# A minibinder against a Rieske domain-containing protein

The target is a Rieske domain-containing protein from a Gammaproteobacteria bacterium.

Target sequence: MLESNEDDWYPLCSIDELAEGALKKFEVNDVALVVVRIGDEHRAFPPFCPHMSEPLHESGICAGAVLTCSKHLWQWNLLTGEQQGPAEKALLMYETSVRQAKVWVRVGKELVYDYQEEDEEDDFEW

Starting binder: GIDFDALSDAELERYVDYQLRNVLGYDDMDDDQKRYERRLYRRYLRSPTFRRILREFLAYIFAAQ

Predicted starting complex, target first:
């Protein structure tokens, strides 16, 4: 019934179009996402920081495998998935693959964050 | 450059204030956003782990000592 959807793979660009550590924005099947190349690997994720929806292609800085959102220093190791710094939410990721010198991404459903959480502990500790 | 490993807590707070005003556009925020950002950074600065990460990040983006 969903034969084409069982793959859910879409081509993004040639591997030559992704500079090391540069965050590049794409849209496939009406889903916006950001891709970065770290060495021979690629990572794809929703375009907004899980904290306060900062556009990561603008606020994000990659130092090696570590992505930092420069506003509040939330960090993620893009190769291991480990949260670092003050990060309180994981970075959601789409599957990627290199096929015939192109980067492909798997997008079934758009990955979204819940932005409703507030930090109230400062009020109690003062 | 600046030796971020040698900063006292008070000096580090002054650099956070600089970052809020000059990097994040603090002065252009409305009052609710200003209060939120100050409260959040005050919580973060109480954490030795956050202070270490901030020092490392500042050293990286300036690329000099």
């Amino acid at each position: 019934m969903l034969e084409s959807n069982e793959d859910d793979w879409y081509p993004l660009c040639s591997i030559d179009e992704l500079a090391e550590g540069a965050l590049k924005k794409f849209e496939v099947n009406d889903v916006a996402l950001v891709v970065v190349r770290i060495g021979d690997e690629h990572r794809a994720f929703p375009p907004f920081c899980p904290h306060m929806s900062e556009p990561l292609h603008e606020s994000g800085i990659c130092a090696g495998a570590v992505l930092t959102c420069s506003k509040h220093l939330w960090q993620w190791n893009l190769l291991t998935g480990e949260q670092q710094g003050p990060a309180e939410k994981a970075l959601l990721m789409y599957e990627t693959s290199v096929r015939q010198a192109k980067v492909w991404v798997r997008v079934g459903k758009e990955l979204v964050y819940d932005y409703q959480e507030e930090d109230e502990e400062d009020d109690f500790e003062w | 450059g600046i030796d971020f490993d040698a900063l006292s807590d008070a000096e580090l707070e002054r650099y956070v204030d600089y970052q809020l005003r000059n990097v994040l556009g603090y002065d252009d925020m409305d009052d609710d956003q200003k209060r939120y950002e100050r409260r959040l950074y005050r919580r973060y600065l109480r954490s030795p782990t956050f202070r270490r990460i901030l020092r490392e990040f500042l050293a990286y983006i300036f690329a000099a000592q």

Every structure and binding effect described here is computed rather than measured.

## The binder's second and third helices

The first step is p.Arg46Tyr, in the binder's helix 2. The starting design has no reliable docking position, so Arg46 has no assignable partner. With the substitution introduced, predicted affinity falls. The variant's placement is equally uncertain, leaving no contacts to explain the loss.

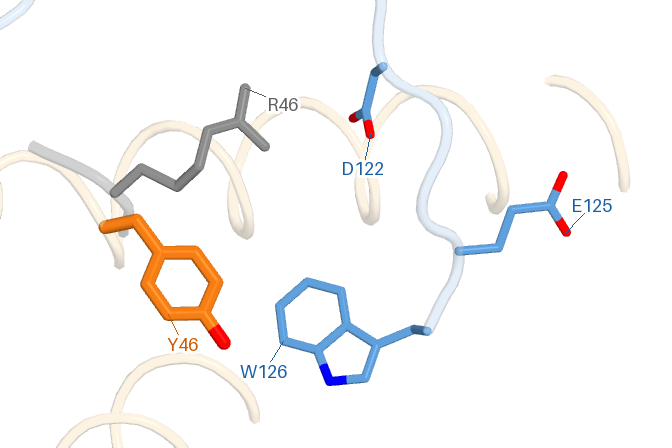
The p.Arg46Tyr site near target Asp122, Glu125 and Trp126, with the old side chain gray, the new one orange and target residues blue. Dashes in these pictures mark polar contacts in a single prediction; the text follows the consensus of the predictions, so the two can differ.

Next comes p.Ile53Asn, in helix 3, again without known contacts. The computed affinity worsens, and the starting design remains the incumbent, or best so far. Docking stays unresolved, though asparagine's poor fit to helices could contribute.

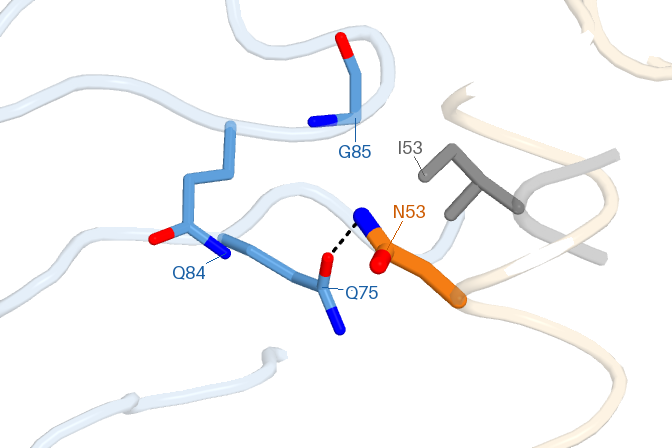
The p.Ile53Asn site near target Gln75, Gln84 and Gly85.

In helix 2, p.Gln33Arg replaces another residue with no established partner. The predicted call is far better, and this variant becomes the incumbent. The binder now docks credibly, yet Arg33 only grazes target Met52. That hardly explains so large a gain; attraction between arginine and this acidic target is one possibility.

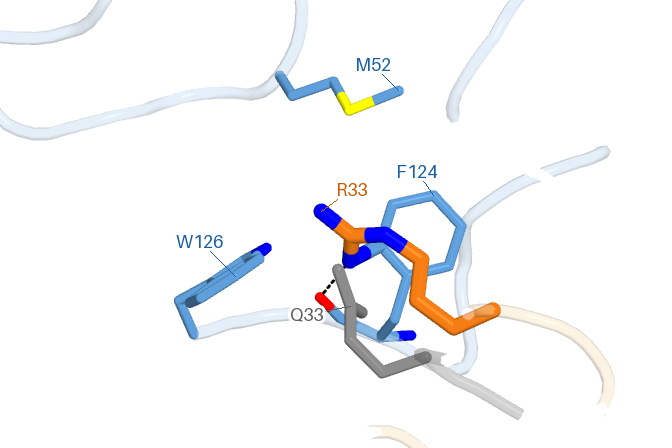
The p.Gln33Arg site with target Met52, Phe124 and Trp126.

## Around the target's Leu73 strand and nearby loops

The pair p.Leu24Thr + p.Tyr44Leu alters helices 1 and 2. Leu24 rests against target Lys71 and His72, while Tyr44 hydrogen-bonds to target Trp74 and lies against Pro86. With both substitutions, the binder is predicted to grip far less well. It loses its defined placement. Reduced nonpolar surface and the missing tyrosine hydroxyl are both plausible causes, and this step cannot separate them.

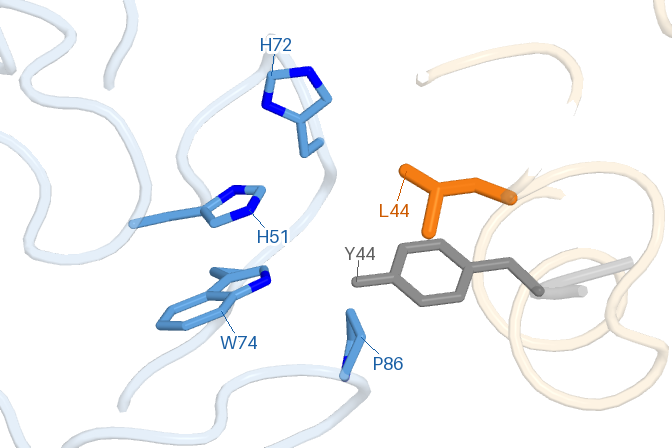
The p.Tyr44Leu half of the pair, with target His51, His72, Trp74 and Pro86.

In helix 3, p.Phe57Ser replaces a ring that spans target Ile61, Ser70 and Leu73. The substitution appears severely detrimental to modelled binding. Docking becomes uncertain, probably because a small polar side chain cannot cover the two aliphatic target residues.

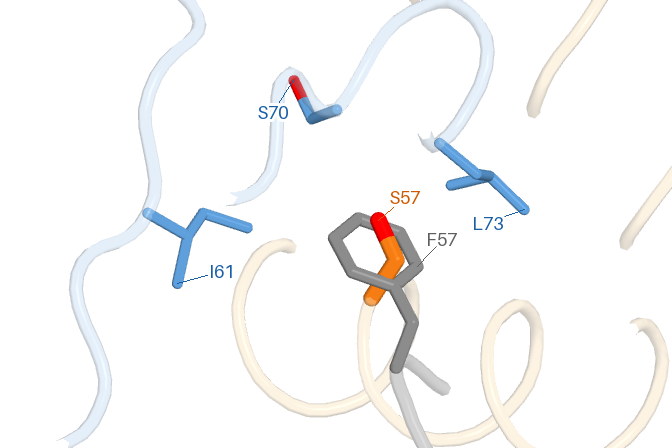
The p.Phe57Ser site with target Ile61, Ser70 and Leu73.

One turn along, p.Tyr60Arg changes a residue lying against target Ile61. The predicted verdict is an improved binder, and Arg60 is carried forward. Arginine keeps the Ile61 contact, presumably through its hydrocarbon stem. The contacts do not explain the gain, although added positive charge may again help.

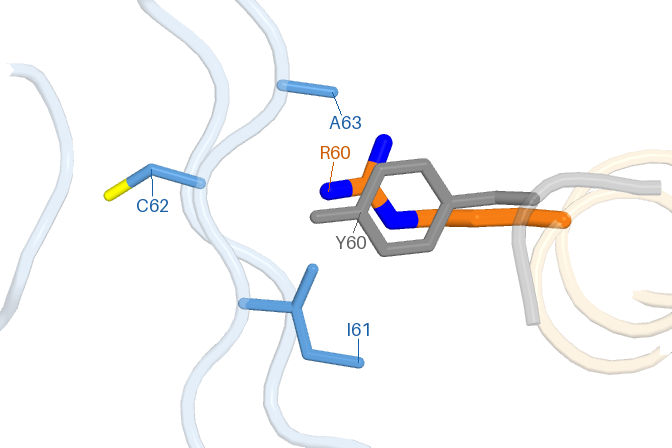
The p.Tyr60Arg site with target Ile61, Cys62 and Ala63.

Back in helix 2, p.Tyr36Ser replaces the ring that meets target Met52. Predicted affinity falls steeply, and the binder no longer settles in a dependable position. Methionine's sulfur and flexible chain pair well with aromatic rings, and serine likely offers too little surface in exchange.

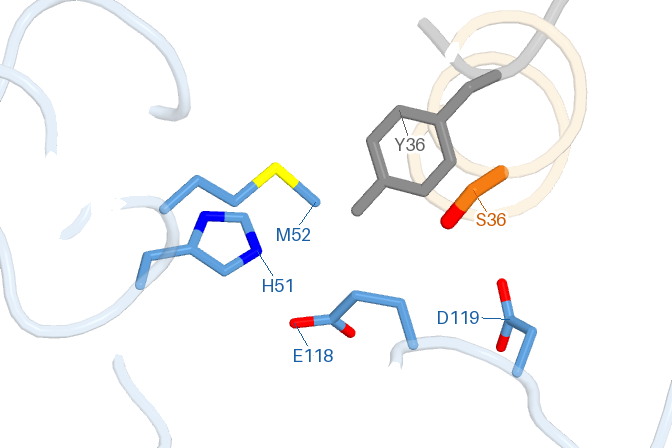
The p.Tyr36Ser site with target His51, Met52, Glu118 and Asp119.

The substitution p.Phe50Met alters a helix 3 residue that touches target Leu73 and Pro86. Computed affinity worsens greatly, and the docking is no longer credible. Methionine is still hydrophobic, which suggests that the flat, rigid shape of the ring matters.

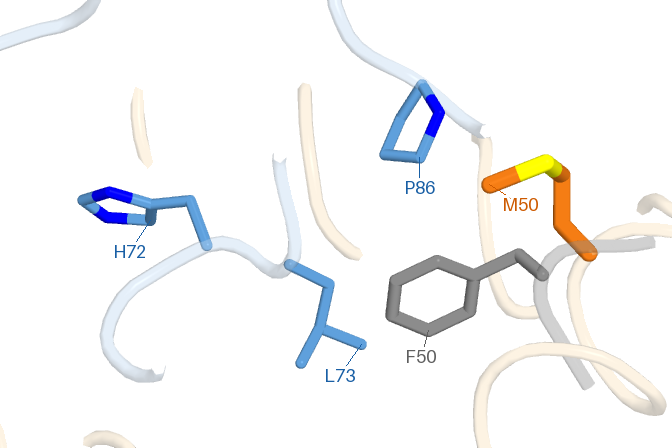
The p.Phe50Met site with target His72, Leu73 and Pro86.

At the same position, p.Phe50Thr puts a short, branched side chain in place of the ring against target Leu73 and Pro86. The predicted call is far worse, again with no trustworthy placement. Threonine is probably too short and polar to bridge those residues.

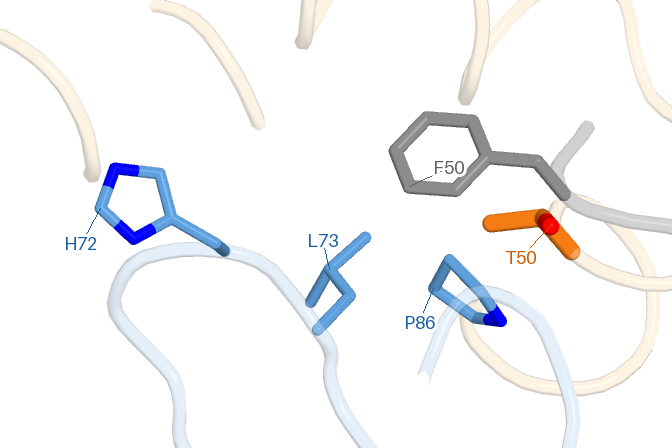
The p.Phe50Thr site with target His72, Leu73 and Pro86.

In helix 2, p.Tyr41Trp replaces a residue that hydrogen-bonds to the backbone of target Lys71. The variant is expected to grip far less well. Trp41 lies against target His72 and Leu73, but the hydrogen bond is gone.

Other contacts shift too. Binder Val23 moves from target Ser70 to Lys71, and binder Ile53 leaves target Leu73 and Gln75. Binder Tyr36 gains a hydrogen bond to target His51, and binder Phe57 reaches target Thr68. The larger ring seems to displace the binder, at a cost the new contacts do not repay.

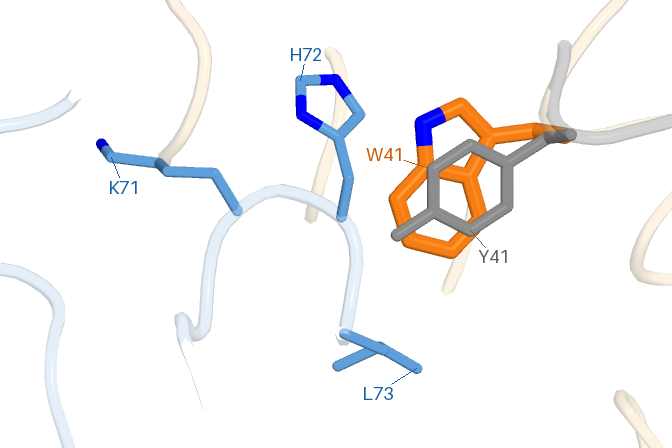
The p.Tyr41Trp site with target Lys71, His72 and Leu73.

In helix 3, p.Leu54Phe enlarges a side chain already touching target Leu73. It appears beneficial to predicted binding and joins Arg33 and Arg60 in the incumbent. Phe54 has the same partner, so the likely advantage is fuller coverage of that hydrophobic side chain.

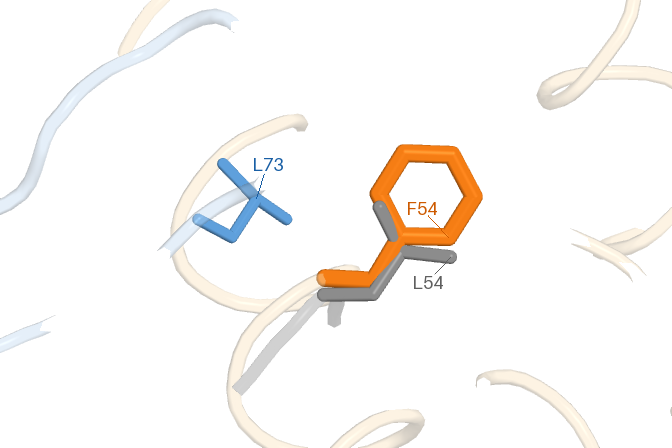
The p.Leu54Phe site with target Leu73.

The pair p.Arg33Val + p.Phe50Tyr changes both the light touch on target Met52 and the ring against target Leu73 and Pro86. The computed verdict is a badly impaired binder. Val33 makes no lasting contact. Tyr50 keeps both partners and adds a hydrogen bond to the backbone of target His72, while binder Tyr44 loses target Pro86. Removing the earlier arginine gain could account for the drop, as could crowding by the new hydroxyl, but neither is isolated.

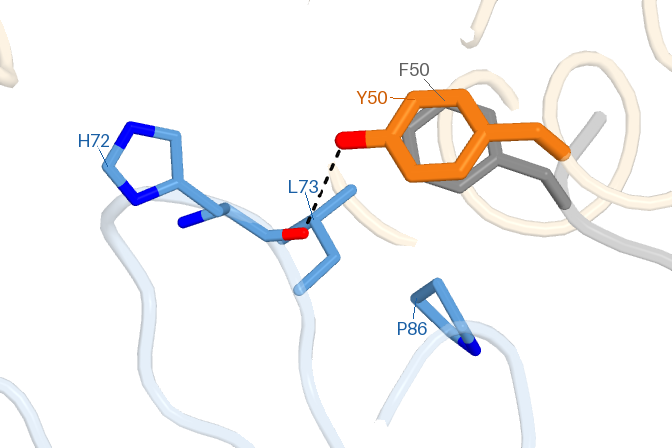
The p.Phe50Tyr half of the pair, with target His72, Leu73 and Pro86.

## Helix 1 and the target's Lys71–His72 loop

Now p.Leu24Thr is tried alone, replacing the leucine that lies against target Lys71 and His72. Predicted affinity falls sharply. Thr24 retains Lys71 but not His72, suggesting that leucine's reach is needed. This substitution is thus damaging by itself, so the earlier pair says little about p.Tyr44Leu.

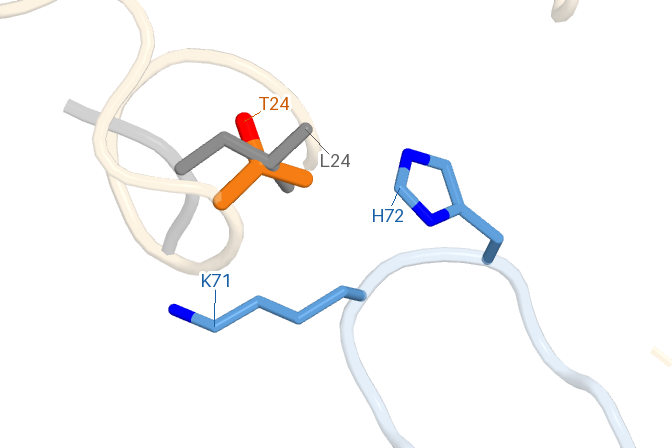
The p.Leu24Thr site with target Lys71 and His72.

With p.Leu24Gly, the side chain meeting target Lys71 and His72 is removed altogether. Modelled affinity worsens greatly, and no convincing docking remains. As with threonine, lost nonpolar contact is the likely cause, and glycine may also loosen the helix.

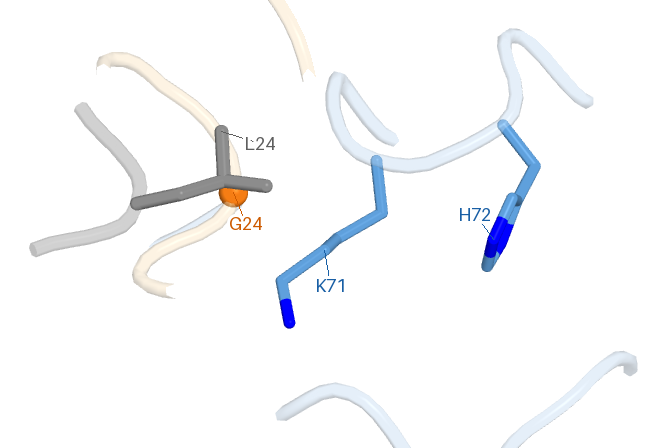
The p.Leu24Gly site with target Lys71 and His72.

## Along helices 2 and 3

In helix 2, p.Asp32Leu changes a residue with no persistent target partner. The predicted call is far worse. Leu32 has no partner either, so contacts do not explain the result. Aspartate near the start of a helix can stabilize it, and that support may be lost. The result also cautions against assuming that removing negative charge always helps.

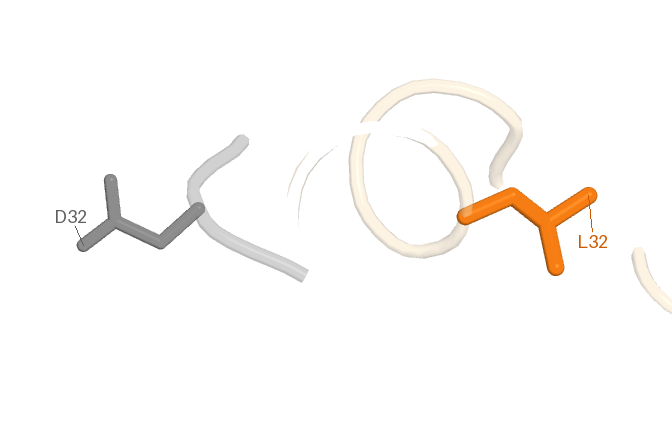
The p.Asp32Leu site, with the old binder laid onto the new pose and no target residue close enough to draw.

The substitution p.Phe57Glu puts a carboxylate where the ring meets target Ile61, Ser70 and Leu73. The binder is predicted to grip far less well, and its position becomes uncertain. Burying a charge is costly, and together with the serine result this points to a need for a large nonpolar side chain.

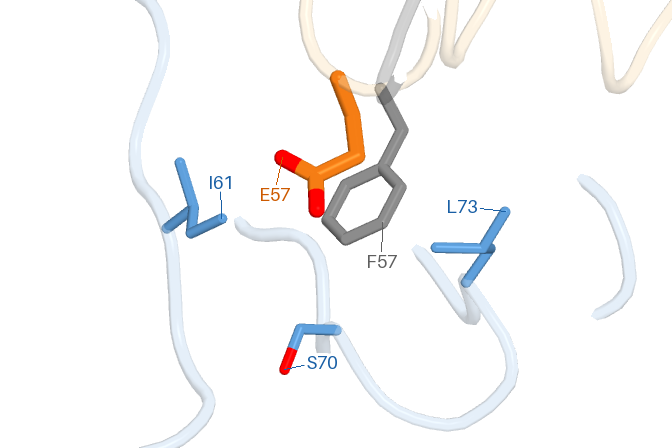
The p.Phe57Glu variant laid onto the earlier design's pose, with target Ile61, Ser70 and Leu73.

With p.Phe50Leu, an aliphatic side chain replaces the ring touching target Leu73 and Pro86. This appears strongly detrimental to computed binding. As with methionine and threonine, reliable docking disappears. Only phenylalanine and tyrosine have preserved it here, which suggests that the site needs an aromatic face.

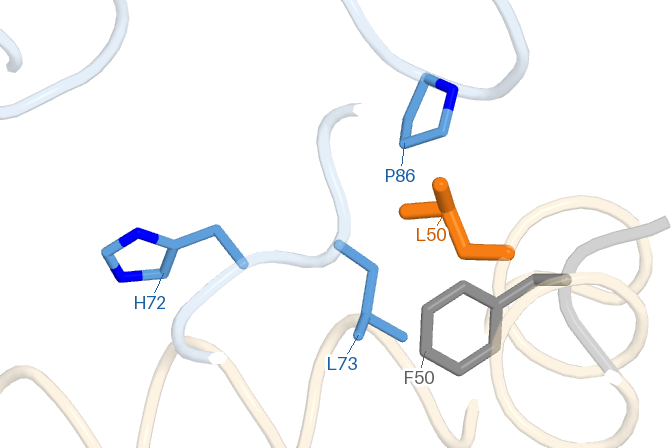
The p.Phe50Leu site with target His72, Leu73 and Pro86.

The pair p.Asp5Leu + p.Tyr36Phe changes a binder loop residue with no regular target contact and the helix 2 ring against target Met52. The predicted verdict is an improved binder, and both are kept. Leu5 stays clear of the target, while Phe36 maintains the Met52 contact, so that contact seems not to need a hydroxyl. A less polar ring or the removal of an acidic residue might help, but neither substitution can take the credit alone.

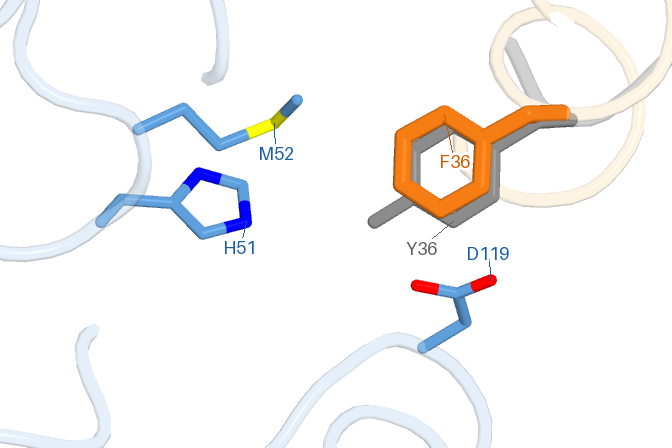
The p.Tyr36Phe half of the pair, with target His51, Met52 and Asp119.

## The interface as a whole

The best design is p.Asp5Leu + p.Gln33Arg + p.Tyr36Phe + p.Leu54Phe + p.Tyr60Arg. Its predicted binding is far better than that of the starting design, and its interface is modelled with confidence.

Final binder: GIDFLALSDAELERYVDYQLRNVLGYDDMDDDRKRFERRLYRRYLRSPTFRRIFREFLARIFAAQ

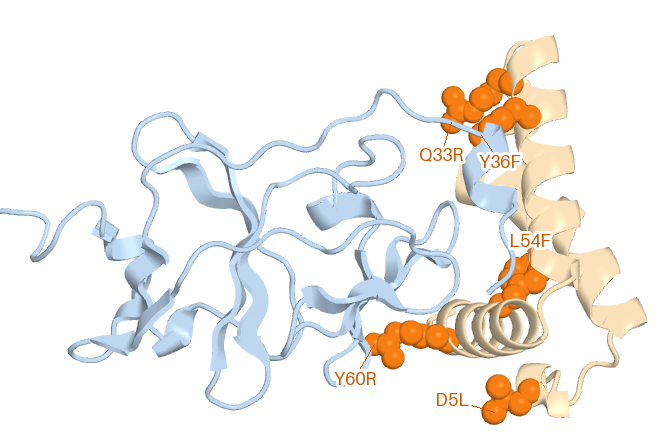
The final complex, with the target pale blue, the binder pale orange and side chains that differ from the start as orange spheres.

The predictions favor a broad hydrophobic face on the binder's helix 3. Phe50, Ile53, Phe54 and Phe57 surround target Leu73, with Phe50 also reaching target Pro86 and Phe57 reaching target Ile61. Position 50 appears to need a ring, 54 prefers phenylalanine to leucine, and 57 resists small polar or acidic replacements. Beside them, Arg60 lies against target Ile61 and Ala63.

At the target's Ser70–His72 loop, the predictions favor leucine's reach at binder position 24 and tyrosine's backbone hydrogen bond at 41. Binder Gln19, Val23, Glu37 and Leu40 also engage this loop, and binder Tyr44 hydrogen-bonds to target Trp74, but none is tested alone. Target Met52 appears to want an aromatic partner at binder position 36, and arginine is favored at 33 despite little direct contact.

The changes to avoid, by these predictions, are shrinking binder residues 24, 36, 50 or 57, enlarging Tyr41 to tryptophan, and assuming that a residue such as Asp32 is free to change because it does not touch the target.